Q: The target is a bacterial DNA-binding protein, or possibly one domain of it: MNNLPTQYLTKKQAIEKYPFLSENMLKNLLFKNIGFFRDKVVKKIGRRIILDEVALLLFLSESNKKERMNGTS

The starting binder is an antibody Fv: VH: QVQLQESGPGLVKPSETLSLTCAVSGYSISSGPEWGWIRQPPGKGLEWIGSIYLSGVTVYNPSLKSRVTISVDTSKNQFSLKLSSVTAADTAVYYCAGQTLPKEPFNNWGQGTLVTVSS VL: QSVLTQPPSVSAAPGQKVTISCSGSSSDLEDSPFSWYQQLPGTAPKLLIYDNNKRPSGIPDRFSGSKSGTSATLGITGLQTGDEADYYCGTYNINPELVFGGGTKLEIK

Predicted complex (target, then binder):
């Protein structure tokens, strides 16, 4: 219903904003590309890794519905 | 000074929808990353119902997910809970809560409102 | 589904120290930060500890927290009668669903 405008966060900004995010959790998502995380959530500007906030939250909440997000699940 | 205040009917009939609103004063709801509902049956522990994020994304307790809707109205600085098809097991004190500082999960709470489900 | 287990109650004398444990049942909590909430009788919960061991402004340093693996511990020193309350641990799992422990009643005797 509502249009959900997204914001773009650095890794540091995301970790500081949300109590459920840890540096290690985010490293695992990025490194292992769990559930195509890099394709769905990451937007690169040059060498920077930038995260789409709405995509991040949707990615995490959808794994609750479709598949587990712990490690290789 | 940030204040959260629950409002809504204290008595709901079985099978109907429990509907509550949380009014936020002293803080813009658009500034907080997470707003949520937690309930506590009398004499029992806390149970998280669900949260709505600044972006409008919702996450719900899987045991309640099929019956829960949380929404936000930024123009009124309020967010709300609807819990459908209630039974006596849904009788509880309902709290609204929010995150108003980085990394501090639910650092602000309403006073709670008792909702009784009874014929 | 993730479960956080706390003892139902603990007791101690005024001026003493107590610890309250919170044991996680799932490995997906290994990297999850823990929080602790105090609920005084007849009141809403109040955040005491976040990010495992940090205190919000206004919380005295006699409240402390720690984490080891998927388990967390709340420490309270210099116990006062006003500390008599229920204490809940909380954490987010990877979905991010908020999970509370069952709560621990602290009695000051």
């Amino acid at each position: 219903m509502n249009n959900l405008p997204t914001q773009y966060l650095t890794k540091k900004q995301a970790i500081e904003k949300y109590p459920f995010l840890s540096e290690n959790m985010l490293k695992n998502l990025l490194f292992k590309n769990i559930g195509f995380f890099r394709d769905k959530v990451v937007k690169k500007i040059g060498r920077r890794i930038i995260l789409d906030e709405v995509a991040l939250l949707l990615f995490l909440s959808e794994s609750n519905k479709k598949e587990r997000m712990n490690g290789t699940s | 000074q940030v204040q959260l205040q629950e409002s809504g009917p204290g008595l709901v009939k079985p099978s109907e929808t429990l509907s509550l609103t949380c009014a936020v004063s002293g803080y813009s709801i658009s500034s907080g990353p997470e707003w949520g509902w937690i309930r506590q049956p009398p004499g029992k522990g806390l149970e998280w119902i669900g949260s709505i994020y600044l972006s409008g994304v919702t996450v719900y307790n899987p045991s309640l997910k099929s019956r829960v809707t949380i929404s936000v109205d930024t123009s009124k600085n309020q967010f709300s809970l609807k819990l459908s098809s209630v039974t006596a097991a849904d009788t509880a004190v309902y709290y609204c809560a929010g995150q108003t500082l980085p990394k501090e999960p639910f650092n602000n709470w309403g006073q709670g409102t008792l909702v009784t489900v009874s014929s | 589904q993730s479960v956080l287990t706390q003892p139902p109650s603990v007791s101690a004398a005024p001026g003493q120290k107590v610890t309250i444990s919170c044991s996680g049942s799932s490995s997906d909590l290994e990297d999850s930060p823990f929080s602790w909430y105090q609920q005084l009788p007849g009141t809403a919960p109040k955040l005491l500890i976040y990010d495992n061991n940090k205190r919000p402004s206004g919380i005295p340093d006699r409240f402390s927290g720690s984490k080891s693996g998927t388990s967390a511990t709340l420490g309270i020193t210099g116990l006062q009668t006003g500390d008599e309350a229920d204490y809940y641990c909380g954490t987010y799992n990877i979905n991010p669903e908020l999970v509370f422990g069952g709560g621990t009643k602290l009695e000051i005797k």

A: Every structure and effect here is a computer prediction, with no lab measurement behind it.

Q: Numbering runs sequentially along each chain, with H: for heavy, L: for light and no prefix for the target. L:Asp28, in CDR-L1, has no steady target contact. Tighter or looser binding after L:p.Asp28Ile?

A: Neither, really, as predicted. The isoleucine finds no partner either, and L:Pro96 loses touch with Leu60. The baseline, the best design so far, stays.

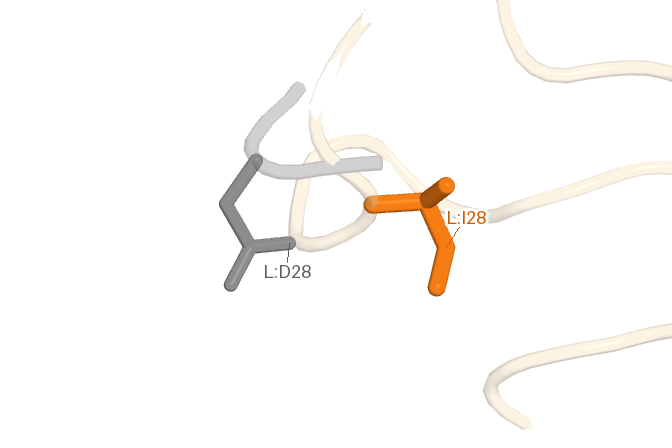
L:p.Asp28Ile has no target residue near enough to draw; close-ups show old side chains gray, new ones orange and target residues blue. Throughout, dashed lines are the polar contacts of just the one model drawn; the text counts only contacts that most of the models share.

Q: L:Pro96, in CDR-L3, rests against Phe20 and Leu60. Does L:p.Pro96Lys impair binding?

A: Yes, predicted binding is impaired, and the candidate has no reliable pose. A flexible, charged lysine probably suits this hydrophobic patch less than a compact ring that also stiffens the loop.

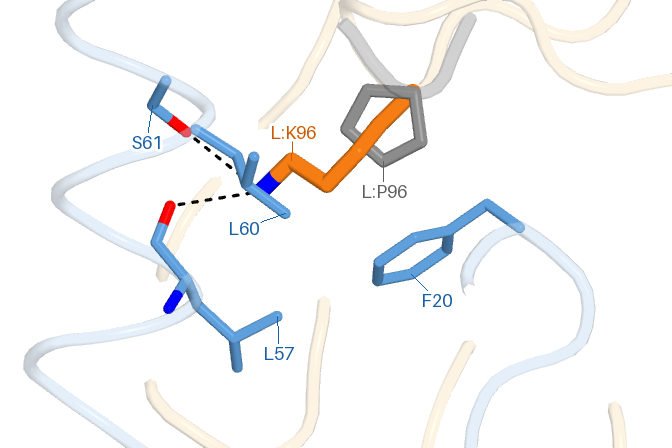
L:p.Pro96Lys with target Phe20, Leu57, Leu60 and Ser61.

Q: L:Asp31, in CDR-L1, lies against Asn24. Does L:p.Asp31Phe help or hurt?

A: It hurts, in the prediction. Phenylalanine still touches Asn24, but an asparagine amide may prefer a small neighbor capable of hydrogen bonding.

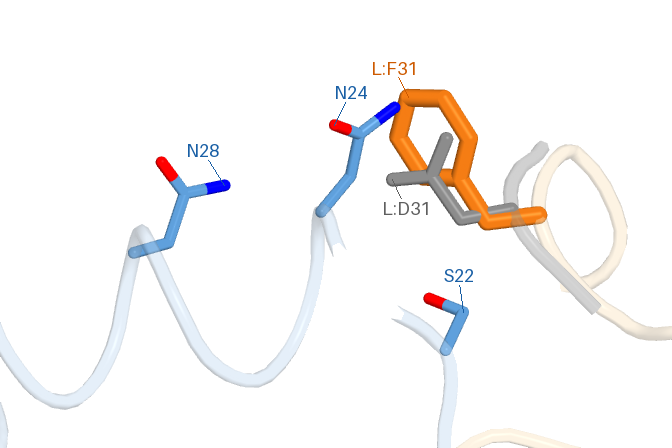
L:p.Asp31Phe with target Ser22, Asn24 and Asn28.

Q: H:Val57, in CDR-H2, contacts Leu57 and Leu58, while L:Glu30 has no steady partner. Should H:p.Val57Ile and L:p.Glu30Val go into affinity maturation?

A: Yes; together they boost predicted binding and become the baseline. H:Ile57 meets the same leucines, L:Val30 makes no lasting contact, and H:Lys103 gains a hydrogen bond to the Leu21 backbone. This candidate alone cannot tell us which substitution matters.

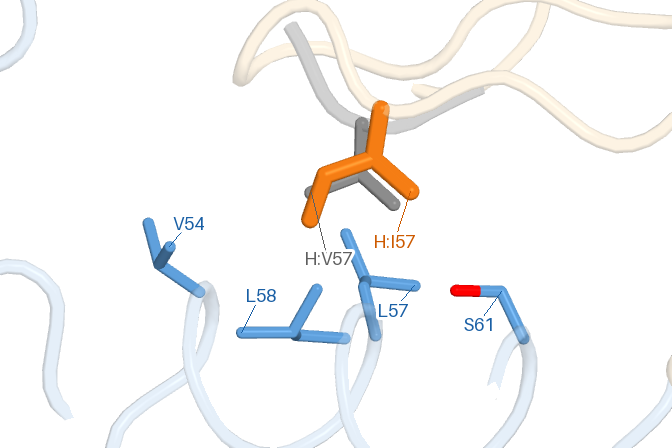
H:p.Val57Ile with target Val54, Leu57, Leu58 and Ser61.

Q: H:Ile57 now sits on those two leucines. Tighter or looser after H:p.Ile57Val, with L:Val30 kept?

A: Looser, by prediction, so isoleucine stays. Valine reaches both leucines too, but isoleucine's extra carbon probably fills the space against this helix better.

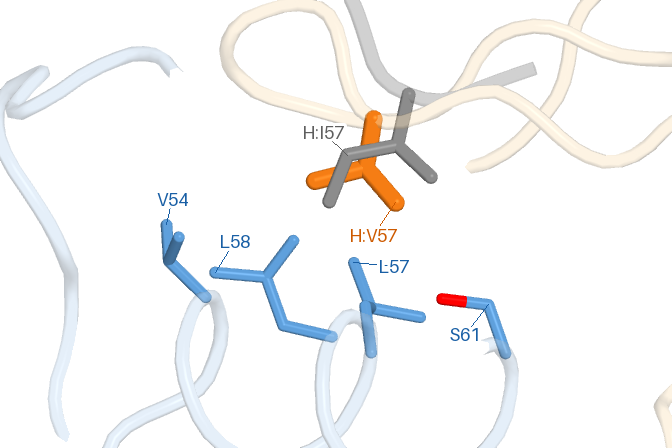
H:p.Ile57Val with target Val54, Leu57, Leu58 and Ser61.

Q: H:Glu34, in CDR-H1, has no regular contact, and H:Ser55, in CDR-H2, touches Val54. Do H:p.Glu34Tyr and H:p.Ser55Arg impair binding?

A: No; predicted binding is about the same, and the baseline stands. The tyrosine reaches Pro19, and the arginine keeps Val54 while hydrogen-bonding to the Leu4 backbone. However, H:Gln99 loses Pro19, and H:Lys103 loses its bonds to the Ile15 and Leu21 backbones. Gains and losses may cancel.

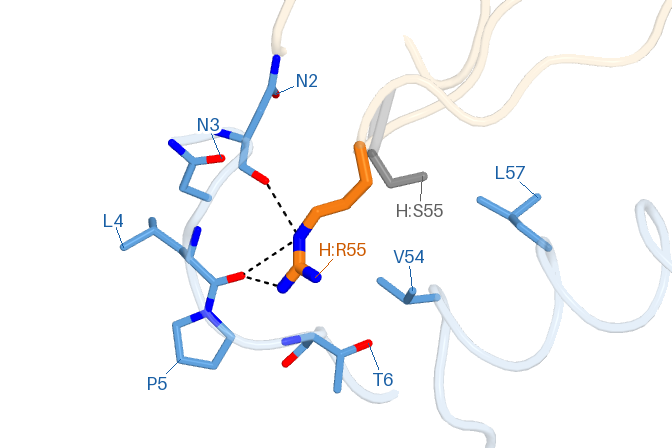
H:p.Ser55Arg with target Leu4, Pro5, Val54 and Leu57.

Q: L:Ile94, in CDR-L3, only grazes Leu60. Does L:p.Ile94Leu help or hurt?

A: Neither, according to the prediction. The leucine and L:Asp31 both come against Met25, but these contacts apparently add little, and the substitution is not kept.

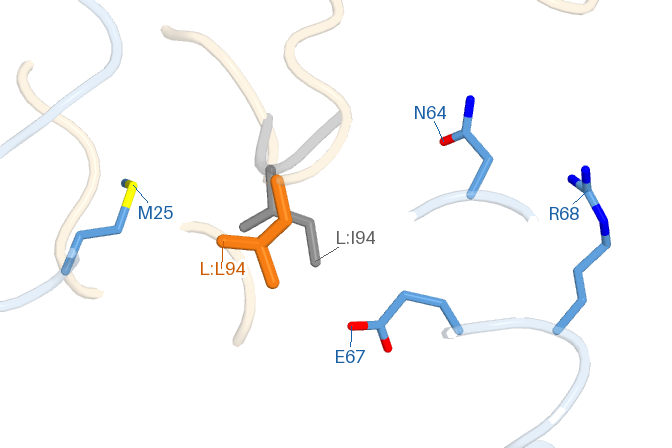
L:p.Ile94Leu with target Met25, Asn64, Glu67 and Arg68.

Q: H:Tyr53, in CDR-H2, nestles against Tyr18, Phe20 and Leu57. L:Asn95, in CDR-L3, brushes Leu60, Ser61 and Asn64. Should H:p.Tyr53Asn and L:p.Asn95Tyr go forward?

A: No; they seem to undermine modelled binding. H:Asn53 retains only Leu57, and L:Tyr95 leans on Asn64. Lost aromatic packing is a plausible cause, though either substitution could be responsible.

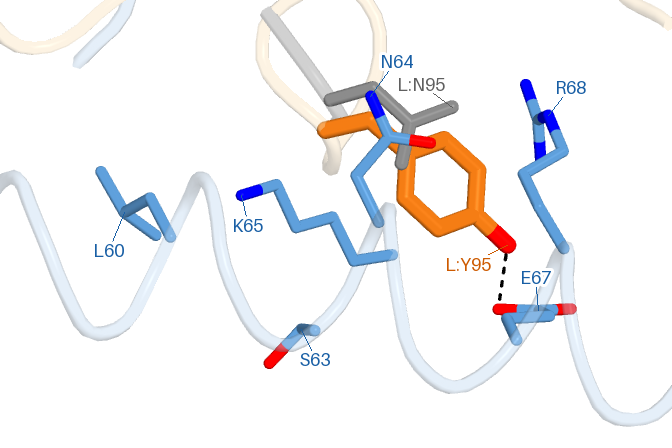
L:p.Asn95Tyr with target Leu60, Ser63, Asn64 and Glu67.

Q: H:Leu54, in CDR-H2, just reaches Glu53, and H:Pro105, in CDR-H3, lies on Pro19. Tighter or looser after H:p.Leu54Phe and H:p.Pro105Trp?

A: Much looser, as predicted, with no dependable pose, so both are dropped. Either large ring might crowd the interface, and removing proline could also reshape CDR-H3.

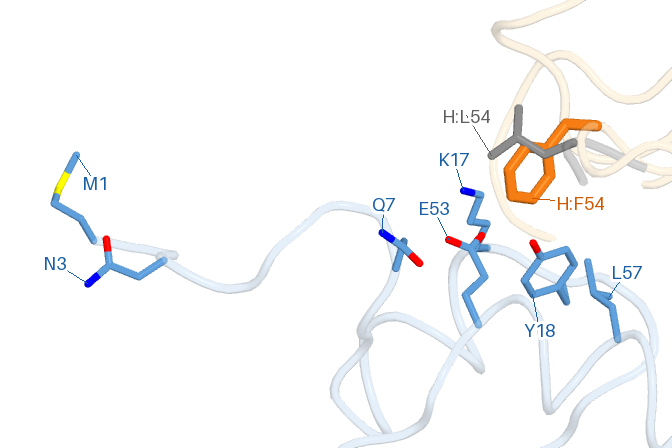
H:p.Leu54Phe with target Lys17, Tyr18, Glu53 and Leu57.

Q: The baseline still has H:Ser55 against Val54. Does H:p.Ser55Arg alone impair binding?

A: No, it greatly improves predicted binding and becomes the baseline. Arginine still contacts Val54, perhaps covering it better with its long aliphatic stem, and H:Lys103 gains a backbone-to-backbone hydrogen bond with Lys17. The contacts hardly explain so large a gain. The result does suggest that H:p.Glu34Tyr cancelled the benefit earlier.

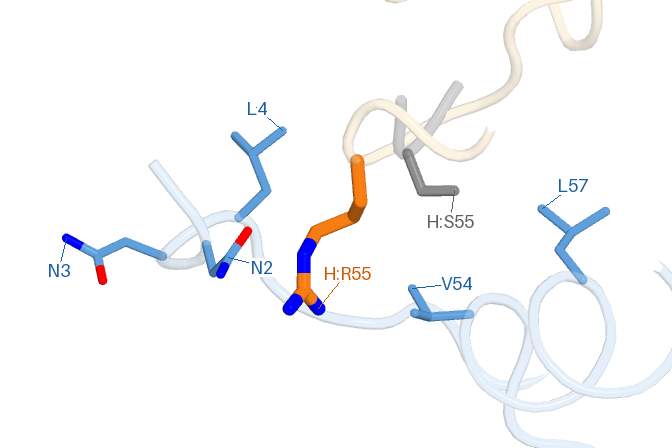
H:p.Ser55Arg with target Asn3, Leu4, Val54 and Leu57.

Q: In CDR-L3, L:Tyr92 covers Pro19 and Phe20, and L:Asn95 hydrogen-bonds to Ser63 in this baseline. Do L:p.Tyr92Leu and L:p.Asn95Tyr help or hurt?

A: They hurt predicted binding badly. Leucine keeps both partners, but L:Tyr95 trades the Ser63 bond for contact with Asn64 and Glu67. H:Lys103 also loses its bonds to the Lys17 and Tyr18 backbones, suggesting that the pair unsettles the grip on that segment. Neither substitution can be blamed alone.

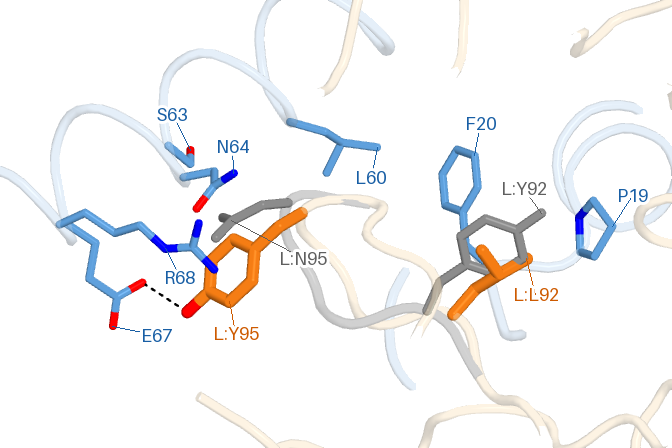
L:p.Tyr92Leu and L:p.Asn95Tyr with target Pro19, Phe20, Ser63, Asn64 and Glu67.

Q: H:Lys103, in CDR-H3, hydrogen-bonds to the backbones of Ile15, Tyr18 and Leu21, pairs its own backbone with Glu16 and Lys17, and touches Glu16 and Pro19. Should H:p.Lys103Leu go into maturation?

A: No; it severely undermines predicted binding. Only the Glu16 contact and backbone bond survive, and L:Pro33 loses Ser22. Lysine's ammonium group probably caps exposed carbonyls where the target's helix turns into a loop, which leucine cannot do.

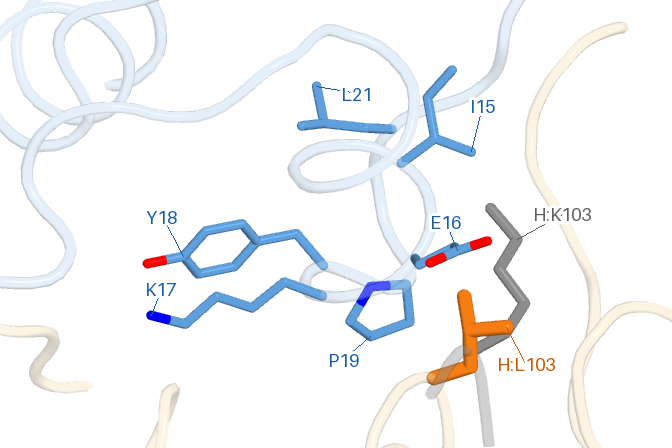
H:p.Lys103Leu with target Ile15, Glu16, Lys17, Tyr18, Pro19 and Leu21.

Q: H:Tyr53 meets Tyr18, Phe20 and Leu57, while L:Tyr92 meets Pro19 and Phe20. Tighter or looser after H:p.Tyr53Glu and L:p.Tyr92Gly?

A: Far looser, in the prediction, and no pose is convincing. The pair removes two rings around Phe20, likely leaving a charge against hydrophobic surface at one site and a gap at the other. Their separate costs are unknown.

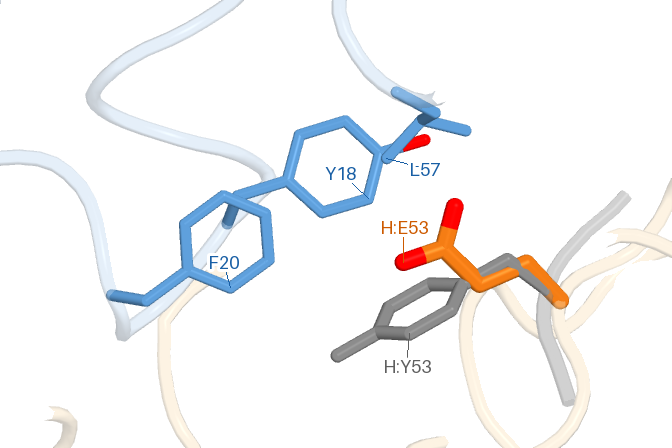
H:p.Tyr53Glu with target Tyr18, Phe20 and Leu57.

Q: H:Arg55 rests on Val54, and H:Pro105 on Pro19. Do H:p.Arg55Gln and H:p.Pro105Phe impair binding?

A: Yes, predicted binding is heavily impaired. Both keep their partners, and glutamine adds a bond to the Leu4 backbone. But H:Lys103 loses Pro19 and its bonds to Lys17 and Tyr18. Phenylalanine may distort CDR-H3, or losing arginine may undo its benefit.

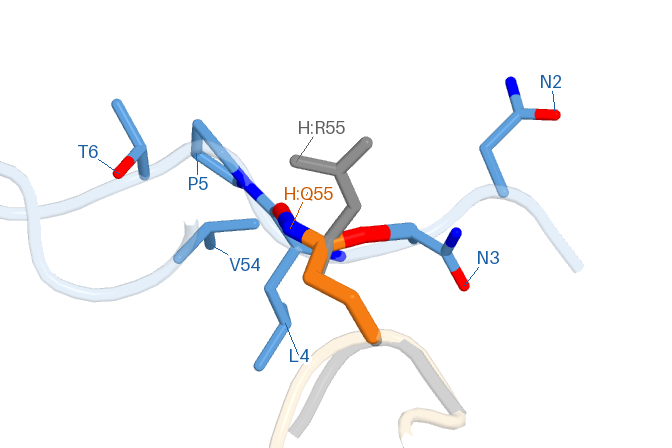
H:p.Arg55Gln with target Leu4, Pro5, Thr6 and Val54.

Q: H:Leu54 now fits against Glu53, Val54 and Leu57, and L:Asn95 bonds to Ser63. Do H:p.Leu54Arg and L:p.Asn95Asp help or hurt?

A: They hurt, as modelled. H:Arg54 forms a salt bridge with Glu53, bonds to the Pro5 backbone and touches Gln7 and Val54, but leaves Leu57 and approaches the like-charged Lys17. L:Asp95 gives up Ser63 for Asn64 and a salt bridge with Arg68, while H:Arg55 bonds to the Leu4 backbone. Exposed salt bridges may not repay the lost contacts and the repulsion.

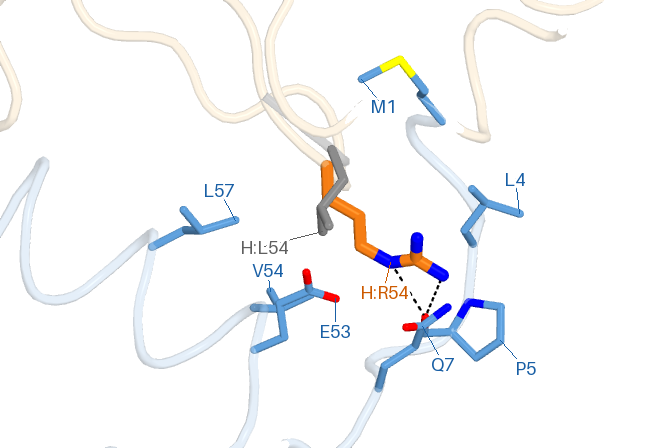
H:p.Leu54Arg with target Pro5, Gln7, Glu53, Val54 and Leu57.

Q: Which design comes out best?

A: The one carrying H:p.Ser55Arg, H:p.Val57Ile and L:p.Glu30Val, although the last is never tested alone. It has a confident modelled interface and is predicted to bind far better than the start: VH: QVQLQESGPGLVKPSETLSLTCAVSGYSISSGPEWGWIRQPPGKGLEWIGSIYLRGITVYNPSLKSRVTISVDTSKNQFSLKLSSVTAADTAVYYCAGQTLPKEPFNNWGQGTLVTVSS VL: QSVLTQPPSVSAAPGQKVTISCSGSSSDLVDSPFSWYQQLPGTAPKLLIYDNNKRPSGIPDRFSGSKSGTSATLGITGLQTGDEADYYCGTYNINPELVFGGGTKLEIK

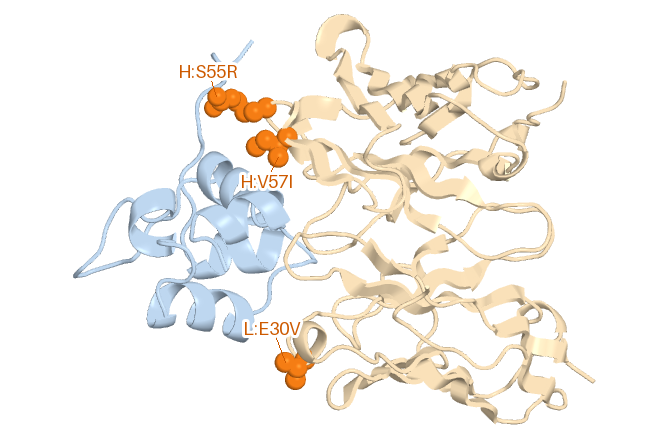
The final complex, with the target pale blue, the binder pale orange and changed side chains as orange spheres.

Q: What does this target want from a binder?

A: The predictions favor a lysine at H:103 to engage the backbone from Ile15 to Leu21, and hydrophobic cover for Tyr18, Pro19, Phe20 and the helix bearing Val54, Leu57, Leu58 and Leu60. Single substitutions also support arginine at H:55, isoleucine at H:57, proline at L:96 and aspartate at L:31. Paired substitutions suggest, less firmly, keeping H:Tyr53, L:Tyr92, H:Leu54, H:Pro105 and L:Asn95.

The predictions disfavor charged groups on the hydrophobic patch around Phe20, bulky rings at L:31 and possibly H:105, and changes that disturb H:Lys103. Extra contacts at the rim, even salt bridges, do not reliably improve predicted binding.